# Fitting an antibody to an FtsX extracellular domain

How can one binder cover oily side chains while accommodating the charges beside them? This site, on an FtsX extracellular domain-containing protein from Actinoplanes, mixes phenylalanines and leucines with acidic residues that are costly to bury without a partner.

Target sequence: MVTLAGCGLFEESADERLARELDQHATFTVFMDDEATERQKSDVRAWLEKRPGITEITFEDRAAAAAKARKLFADEPEFLEYLNEDTLPESFRLRLENSAATREIRDTAAGKELEALPGVRQVVYPCTSVEECRKDNPFWPSPSPAQSAGGR

Starting antibody Fv: VH: QVQLVQSGAEVKKPGSSVKVSCKASGYTFTNYYISWVRQAPGQGLEYLGYIDPFYGIANYNEKFKGRVTITADKSTSTAYMELSSLRSEDTAVYYCARVLVYEFFYSLSGVWGQGTMVTVSS VL: DVVMTQSPLSLPVTLGQPASISCRSSQSLVNSNGNNLLNWFQQRPGQSPRRLIYKASNRASGVPDRFSGSGSGTDFTLKISRVEAEDVGVYYCMQDLQLLITFGQGTKLEIK

The two are predicted to dock like this:
């Protein structure tokens, strides 16, 4: 049997698919300190609302995070012991118009401002380009324990 | 009835490649990473890498980077591991296993494929 | 890279007697929530590995209570209070604190 399946010139390559998926699902997450106040959360939301390129801001409280985990991992009870209201942080989940919009926050003074806002524990960016995804492993964040209040 | 079913055993010559499949069923394929682990006869377990099947992004143990390619096909719920430039020391049972990922939490699942014996000999 | 070191690598045991396997990690396995992300796996001859213990001390579903795990930080122990014939196999510790998962070398448990 002779296949005429072309070289990848006429098919979307894995790299082209990845680039498209990265743009279509551009996102980042802001994890809040366990002690973050309602005022601090309101201030973070207000800051995010002023950013060009952010198309959606969703706040996920501990109960919502735990409920999502229970639905996703119902057949893995040992994993759910890691994923409950006592262990999951609150977060802001951002959707962006494309990967470039994510980089405009991550790679500029805006990203440093966001990390410095009171109540922000950690800002986590997935890889935003094919080159990053192939070079920067792992895909998801290293745990970066925020220093405890006394952990200087 | 969550399960991973792998392709059958292979006998290969040195210098060739092997591609092992791992078909998932009973769960939403794109919600879990798939990892690949191998075990040479009489040896311990060795981690090859993993793939996020939603994005198609793979990460590899540096020992195998350049020789291993891990891919996923969302339409068939199937992950693949291809190892090239085979040598006799690549003779092993190759396993796929589900990795549970939620945000920055990870766990290697108890769901493993049955294993695929790959024998590299002249 | 987190290096996992097991001892002993070979463990002959008389039926009905206890067995103990040690695992050390090159760095702490405690995550930000205080959990020790250390697992014990059992691989019986001819089978794929199965998890016995997660979070250092929790038995996985269906695992007999003669298996127990203990330890914290960098030092962990798997104990079998009374070895049975079905316990023959290789036991691995494994860390899942980092996604590039690493295993200990394995401890082969045999009946004398």
């Amino acid at each position: 049997m002779v296949t005429l399946a072309g070289c990848g010139l006429f098919e979307e390559s894995a790299d082209e698919r990845l680039a498209r998926e990265l743009d279509q699902h551009a996102t980042f997450t802001v994890f809040m300190d366990d002690e973050a106040t309602e005022r601090q959360k309101s201030d973070v939301r207000a800051w995010l609302e002023k950013r060009p390129g952010i198309t959606e801001i969703t706040f996920e409280d501990r109960a919502a995070a735990a409920a999502k985990a229970r639905k996703l991992f119902a057949d893995e009870p040992e994993f759910l012991e890691y994923l409950n209201e006592d262990t999951l942080p609150e977060s802001f989940r951002l959707r962006l118009e494309n990967s470039a919009a994510t980089r405009e926050i991550r790679d500029t003074a805006a990203g440093k401002e966001l990390e410095a806002l009171p109540g922000v524990r950690q800002v986590v960016y997935p890889c935003t380009s094919v080159e990053e995804c192939r070079k920067d492993n792992p895909f998801w964040p290293s745990p970066s324990p925020a220093q405890s209040a006394g952990g200087r | 009835q969550v399960q991973l079913v792998q392709s059958g055993a292979e006998v290969k010559k040195p210098g060739s490649s092997v591609k092992v499949s791992c078909k998932a069923s009973g769960y939403t394929f794109t919600n879990y990473y798939i990892s690949w682990v191998r075990q040479a006869p009489g040896q311990g377990l060795e981690y090859l890498g993993y793939i996020d099947p939603f994005y198609g992004i793979a990460n590899y143990n540096e020992k195998f980077k350049g020789r291993v390619t891990i891919t996923a096909d969302k339409s068939t719920s199937t992950a693949y591991m291809e190892l090239s430039s085979l040598r006799s020391e690549d003779t092993a049972v190759y396993y796929c296993a589900r990795v549970l990922v939620y945000e920055f939490f990870y766990s290697l699942s108890g769901v493993w494929g049955q294993g695929t014996m790959v024998t590299v000999s002249s | 890279d987190v290096v996992m070191t097991q001892s002993p690598l070979s463990l002959p045991v008389t039926l009905g007697q206890p067995a103990s396997i040690s695992c050390r990690s090159s760095q702490s396995l405690v995550n930000s929530n205080g959990n020790n992300l250390l697992n014990w796996f059992q691989q019986r001859p001819g089978q794929s590995p199965r998890r016995l213990i997660y979070k250092a001390s929790n038995r996985a579903s269906g695992v007999p209570d003669r298996f127990s795990g203990s330890g914290s930080g960098t030092d962990f122990t798997l104990k079998i209070s009374r070895v049975e014939a079905e316990d023959v196999g290789v036991y691995y510790c494994m860390q899942d604190l980092q996604l590039l998962i690493t295993f200990g070398q394995g401890t082969k448990l045999e009946i004398k």

All structures and binding effects here are computed estimates that no experiment has tested. Binder residues are marked VH or VL, unmarked residues belong to the target, and numbering is sequential along each chain. Each variant is built on, and compared with, the best design so far.

## 1. VH Y33R + VL Y54K

VH Tyr33 grazes Phe139, while VL Tyr54 lies against Glu78 and hydrogen-bonds to Glu81. What happens when both become basic?

Prediction: Little changes, and the starting design stays. VL Lys54 forms salt bridges with both glutamates, perhaps only repaying the loss of the ring, while VH Arg33 makes marginal contact.

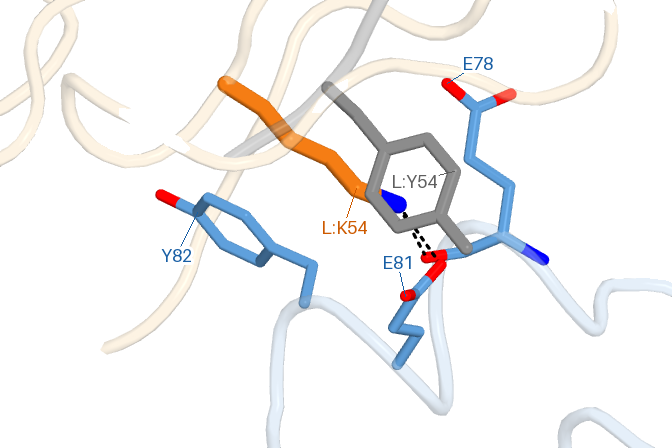
VL Y54K is shown with the old side chain gray, the new one orange, and target Glu78, Glu81 and Tyr82 blue. Each close-up shows one of several predicted models, with close polar atoms joined by dashes; the text follows the consensus of the predictions, so the two can differ.

## 2. VH F105Y + VL L37V

VH Phe105, in CDR-H3, nestles against Phe79, Leu83 and Leu88, and VL Leu37 meets Tyr82. How do an added hydroxyl and a shorter side chain fare?

Prediction: The predicted effect is positive, and both substitutions carry forward. VH Tyr105 keeps its hydrophobic partners, adds Tyr82 and hydrogen-bonds to the Thr87 backbone, while VL Val37 largely withdraws from Tyr82. The new bond may help, though neither substitution is tested alone.

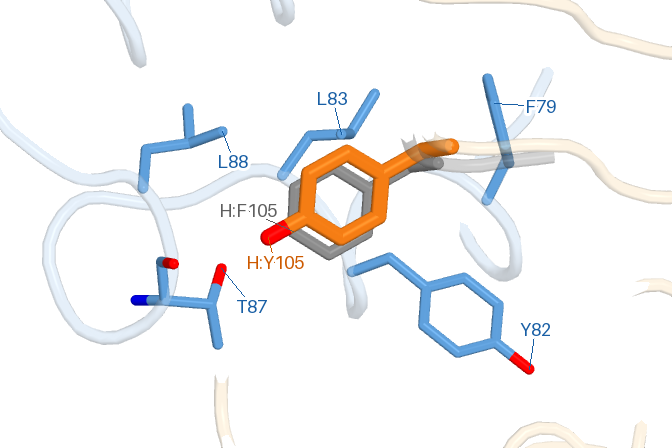
VH F105Y appears with target Phe79, Tyr82, Leu83, Thr87 and Leu88.

## 3. VH L100V

VH Leu100 rests on Phe73, Glu76 and Phe79. Does its length matter?

Prediction: The effect is neutral, so leucine stays. Valine reaches the same residues, suggesting that either aliphatic side chain fits.

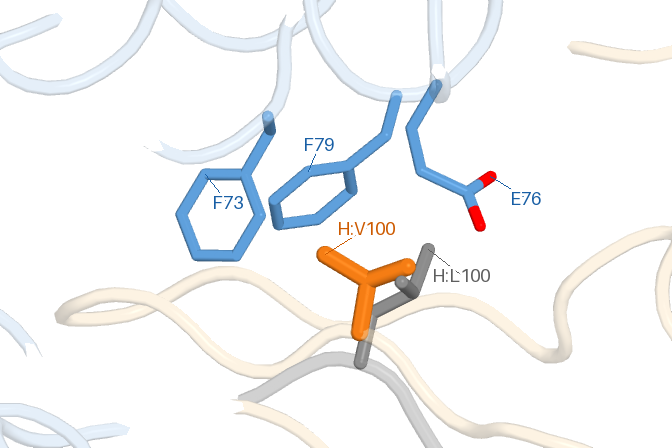
VH L100V is drawn with target Phe73, Glu76 and Phe79.

## 4. VH F54I

VH Phe54, in CDR-H2, only brushes Glu21. What follows when isoleucine replaces the ring?

Prediction: Modeled binding holds level, and phenylalanine is retained. Isoleucine settles against Ala146, apparently exchanging one minor contact for another.

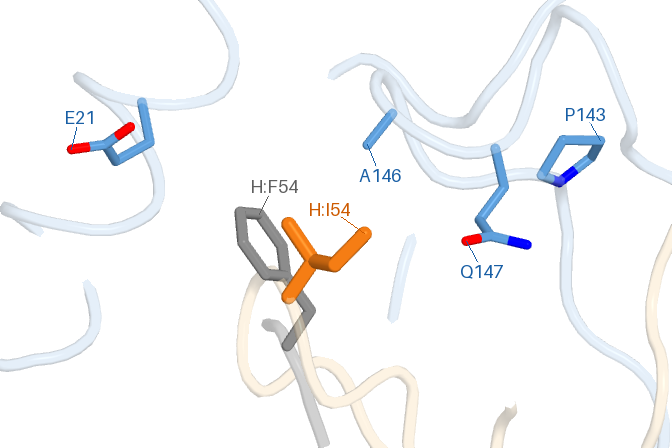
VH F54I appears with target Glu21, Pro143, Ala146 and Gln147.

## 5. VH N59D

VH Asn59 skims the loop from Lys135 to Pro138. What does a negative charge do here?

Prediction: There is no clear change, and the substitution is dropped. Aspartate just grazes Asn137 and forms no salt bridge with Lys135, which may be why its charge adds little.

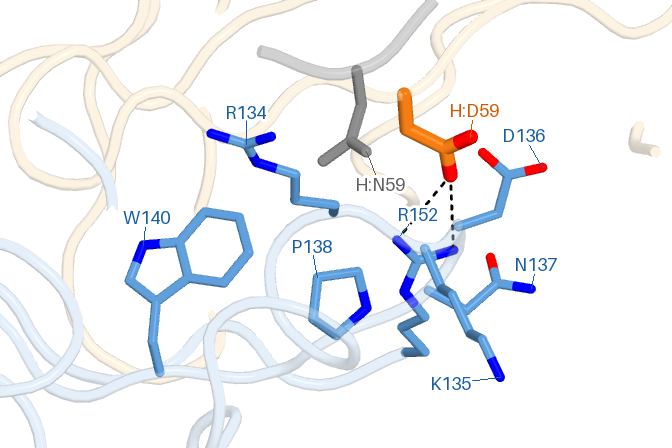
VH N59D is shown with target residues including Lys135, Asp136, Asn137 and Pro138.

## 6. VH Y33M + VL N33E

VH Tyr33 now has no stable partner, while VL Asn33 hydrogen-bonds to the Thr87 backbone. How do methionine and glutamate compare?

Prediction: The variant comes out about even and is set aside. VH Met33 finds no partner either. VL Glu33 trades the backbone bond for a salt bridge with Arg121, possibly an equal exchange.

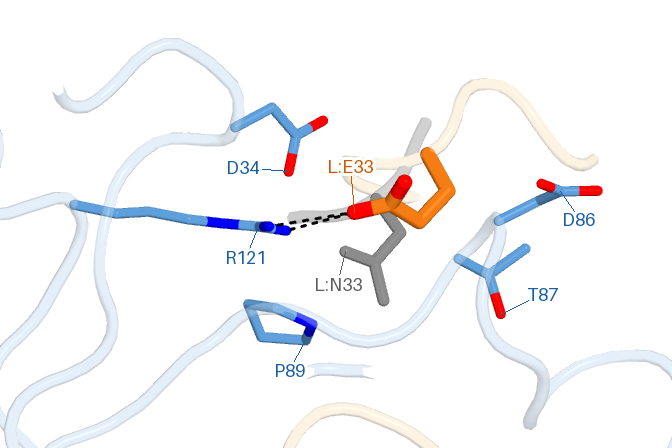
VL N33E appears with target Asp86, Thr87, Pro89 and Arg121.

## 7. VH Y32W

VH Tyr32, in CDR-H1, leans on Phe73. How does a larger ring fare?

Prediction: This variant is less likely to bind, by the model, so tyrosine stays. No reliable pose emerges, leaving crowding by tryptophan as only a guess.

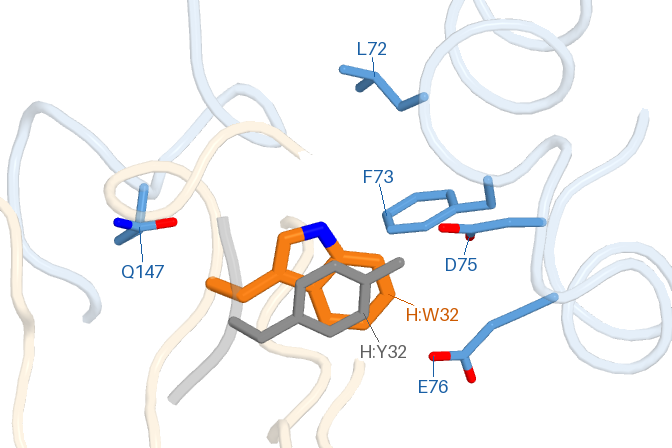
VH Y32W is drawn with target Leu72, Phe73, Asp75 and Glu76.

## 8. VH D52E + VL N31D

Neither VH Asp52 in CDR-H2 nor VL Asn31 in CDR-L1 touches the target consistently. What comes of lengthening one acid and adding another?

Prediction: A large predicted gain follows, and both substitutions are kept. The pose shifts, yet VH Glu52 merely brushes Ser144, and VL Asp31 skims Tyr82 and Arg152. These contacts do not explain the gain, and neither substitution can be credited alone.

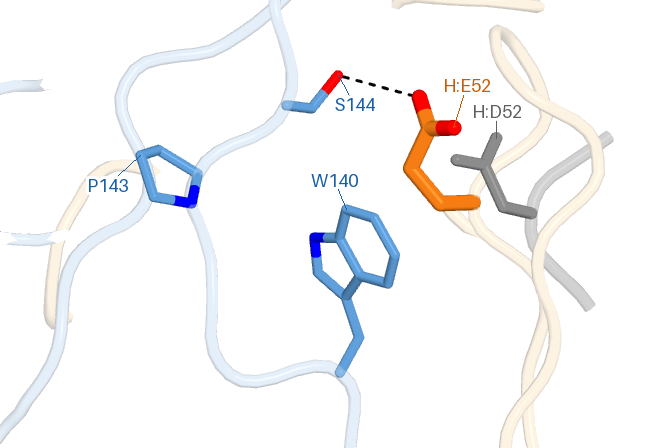
VH D52E appears with target Trp140, Pro143 and Ser144.

## 9. VL K55H

VL Lys55, in CDR-L2, forms a salt bridge with Glu81 and lies along Tyr82. What does histidine do in its place?

Prediction: The predicted effect is negative, and lysine remains. Histidine hydrogen-bonds to Tyr82 but, being mostly uncharged, is a poor partner for Glu81. The missing salt bridge probably matters, and the shifted pose also loses the bonds from VH Tyr105 and VL Asn33 to Thr87.

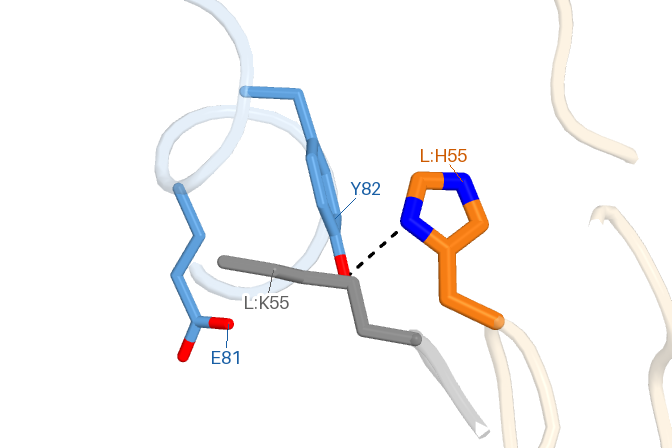
VL K55H is shown with target Glu81 and Tyr82.

## 10. VL L99M

VL Leu99, in CDR-L3, lightly touches Phe139. Does flexible methionine make a difference?

Prediction: Expected binding is much the same, so leucine is kept. Methionine rests on Pro141, a contact that seems to add little.

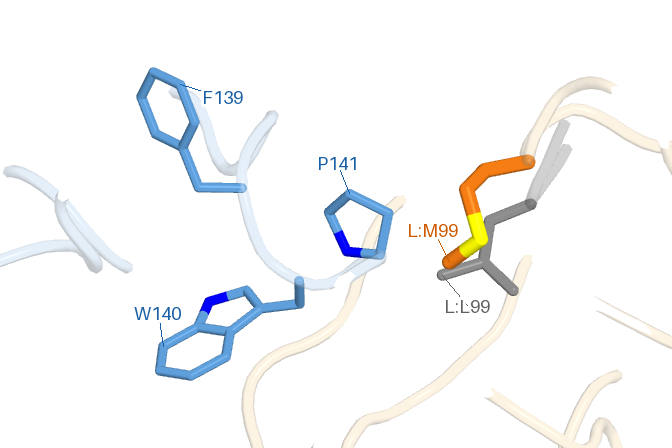
VL L99M appears with target Phe139, Trp140 and Pro141.

## 11. VL K55G

VL Lys55 still engages Glu81 and Tyr82. What if its side chain is removed?

Prediction: The result is a predicted loss, and glycine is discarded. Its backbone hydrogen-bonds to Tyr82, but the pose moves and Glu81 loses both the salt bridge and its bond to VL Asn58. As with histidine, a bond to Tyr82 appears not to replace the charge pair.

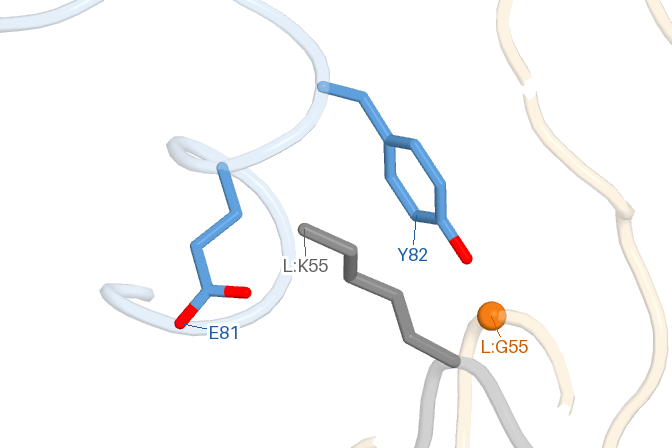
VL K55G is drawn with target Glu81 and Tyr82.

## 12. VH E52T + VH F104Y

VH Glu52 grazes Ser144, and VH Phe104 sits against Phe31 and Pro89. How do hydroxyl-bearing replacements fare?

Prediction: Binding becomes less likely, by the model, and neither is adopted. In a shifted pose, VH Thr52 meets Trp140 and VH Tyr104 contacts Phe31, Val124, Pro126 and Phe139. Losses elsewhere, including the salt bridge from VH Lys74 to Glu21, may outweigh this packing. Either substitution could be responsible.

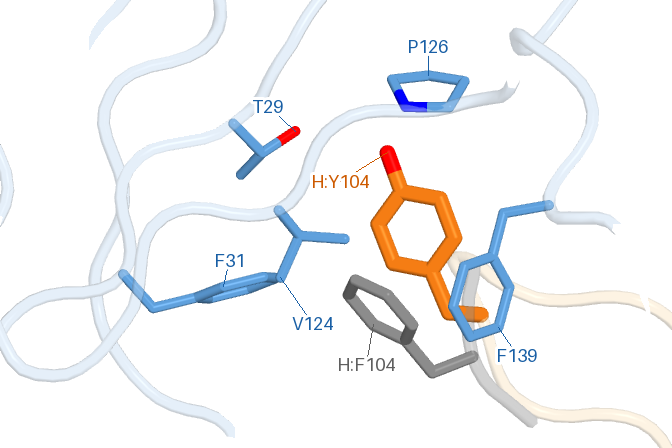
VH F104Y appears with target Phe31, Val124, Pro126 and Phe139, with the old binder overlaid on the new pose.

## 13. VH E103G + VL L100P

VH Glu103 touches Phe31 and pairs with Arg93, but sits near the like-charged Glu60. VL Leu100 has no lasting contact. What do glycine and proline bring?

Prediction: They bring a predicted loss and are left behind. VH Gly103 only skims Pro141 and Ser142, and VL Pro100 remains unengaged. Losing the Arg93 salt bridge plausibly outweighs any relief from repulsion, although either substitution could also disturb its loop.

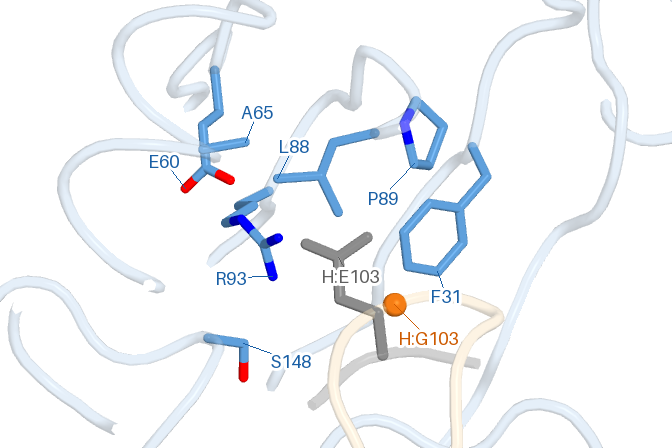
VH E103G is shown with target residues including Phe31, Glu60 and Arg93.

## 14. VH N31V + VL Y54W

VH Asn31 brushes Leu72, Ala146 and Gln147. VL Tyr54, a framework residue, contacts Glu78 and hydrogen-bonds to Glu81. What happens when both become more hydrophobic?

Prediction: The predicted effect is negative, leaving the best design so far unchanged. VH Val31 meets Leu72, and VL Trp54 covers Glu78, Phe79 and Tyr82 in an altered pose. The cost may lie in lost polar contacts, including the VL Tyr54 bond to Glu81 and the VH Tyr105 bond to Thr87, but the substitutions are not tested separately.

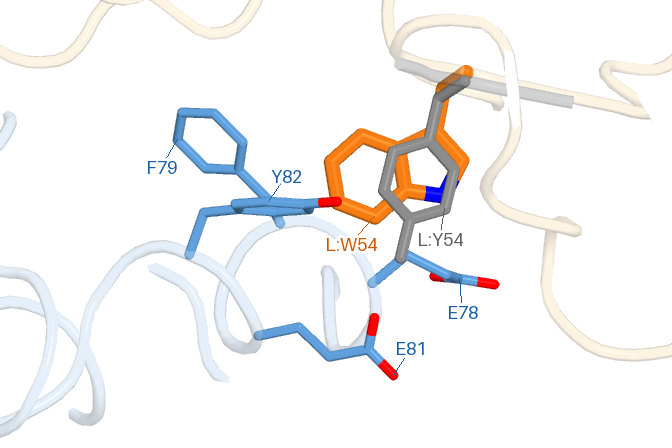
VL Y54W appears with target Glu78, Phe79, Glu81 and Tyr82, with the old binder overlaid on the new pose.

## 15. VH F104Y

VH Phe104 contacts Phe31 and Pro89. What does tyrosine do here on its own?

Prediction: It gives a predicted loss, so phenylalanine stays. Tyrosine keeps Phe31 and hydrogen-bonds to Gln122 but leaves Pro89. Both variants carrying it fare worse, suggesting that accommodating the hydroxyl costs more than it returns.

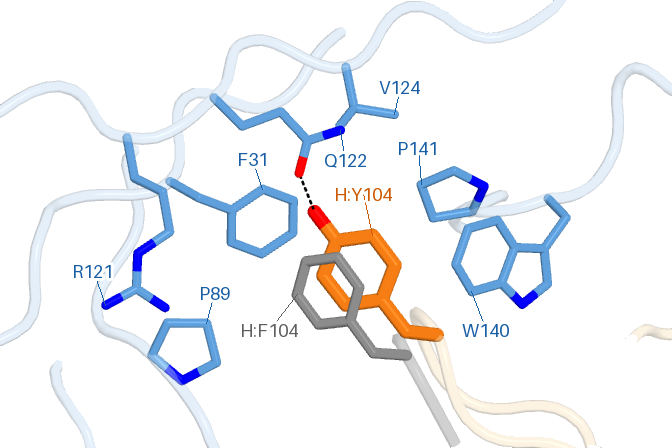
VH F104Y is drawn with target Phe31, Pro89, Gln122 and Val124.

## 16. VH Y102W + VL K55V

VH Tyr102 hydrogen-bonds to the Ala65 backbone amid Lys68, Ala69, Leu72, Phe73, Phe79, Leu83 and Leu88. VL Lys55 engages Glu81 and Tyr82. How do tryptophan and valine compare?

Prediction: By the model, this variant is less likely to bind, and it is dropped. The pose shifts, VH Trp102 loses Ala65 and Phe79, and VL Val55 has no stable contact. Other replacements of this lysine also hurt, so tryptophan's share is uncertain.

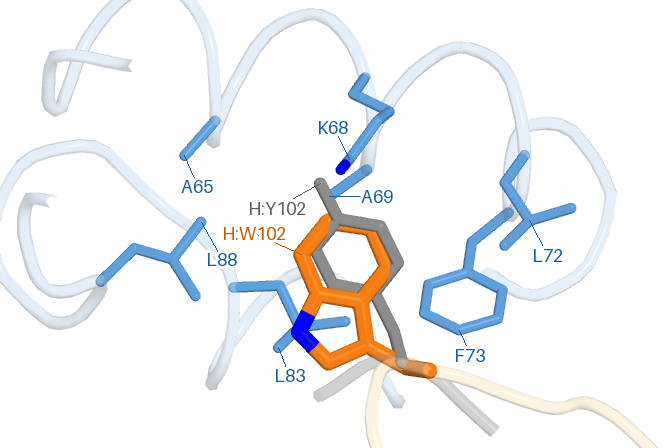
VH Y102W appears with target residues including Ala65, Leu72, Phe73 and Leu88.

## 17. VH V99H

VH Val99, near the base of CDR-H3, makes no persistent target contact. What follows from placing histidine there?

Prediction: There is a predicted gain, and histidine is kept. It too lacks a steady partner, but the pose shifts: VH Tyr32 bonds to the Leu72 backbone, VH Arg98 pairs with Asp75, and VH Phe104 meets Gln122. The effect may be indirect, through loop shape. The first two contacts also arise in variants that do not improve, so they cannot fully explain it.

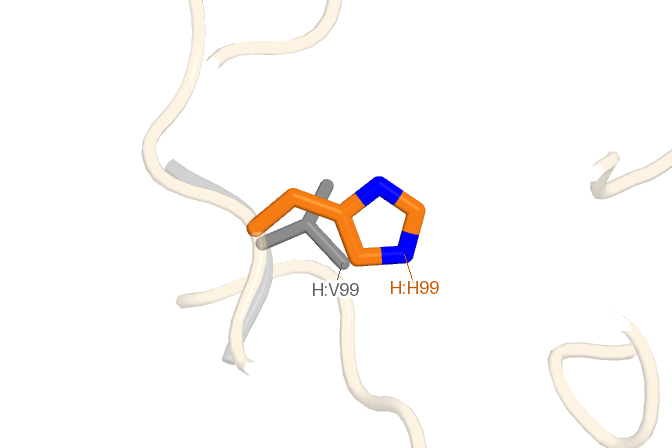
VH V99H is shown with no target residue near enough to draw.

## What this target wants

The overall best design is variant 17, combining VH D52E + V99H + F105Y with VL N31D + L37V. Its predicted gain over the start is large, and its interface is modeled with confidence.

Final design: VH: QVQLVQSGAEVKKPGSSVKVSCKASGYTFTNYYISWVRQAPGQGLEYLGYIEPFYGIANYNEKFKGRVTITADKSTSTAYMELSSLRSEDTAVYYCARHLVYEFYYSLSGVWGQGTMVTVSS VL: DVVMTQSPLSLPVTLGQPASISCRSSQSLVDSNGNNVLNWFQQRPGQSPRRLIYKASNRASGVPDRFSGSGSGTDFTLKISRVEAEDVGVYYCMQDLQLLITFGQGTKLEIK

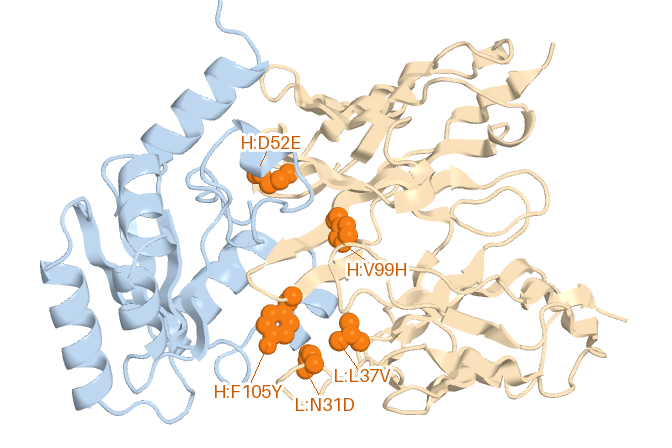
The final complex shows the target in pale blue, the binder in pale orange, and side chains that differ from the start as orange spheres.

The predictions favor an aromatic CDR-H3 on the hydrophobic surface. VH Tyr102 and VH Tyr105 cover Phe79, Leu83 and Leu88, with VH Tyr105 also bonding to the Thr87 backbone. Beside Phe31, VH 104 does better as phenylalanine than as tyrosine, while VH 100 accepts leucine or valine.

Around this core, they favor matched polar partners: VL Lys55 and VL Tyr54 for Glu81, VH Glu103 for Arg93, and VH Arg98, never itself varied, for Asp75 and Glu76. They also favor VH His99 and the pair VH Glu52 and VL Asp31, despite little direct contact.

The predictions argue against removing the VL 55 lysine or enlarging VH Tyr32 to tryptophan. Tryptophan at VH 102 or VL 54 and glycine at VH 103 also warrant caution, though each is tested only alongside another substitution.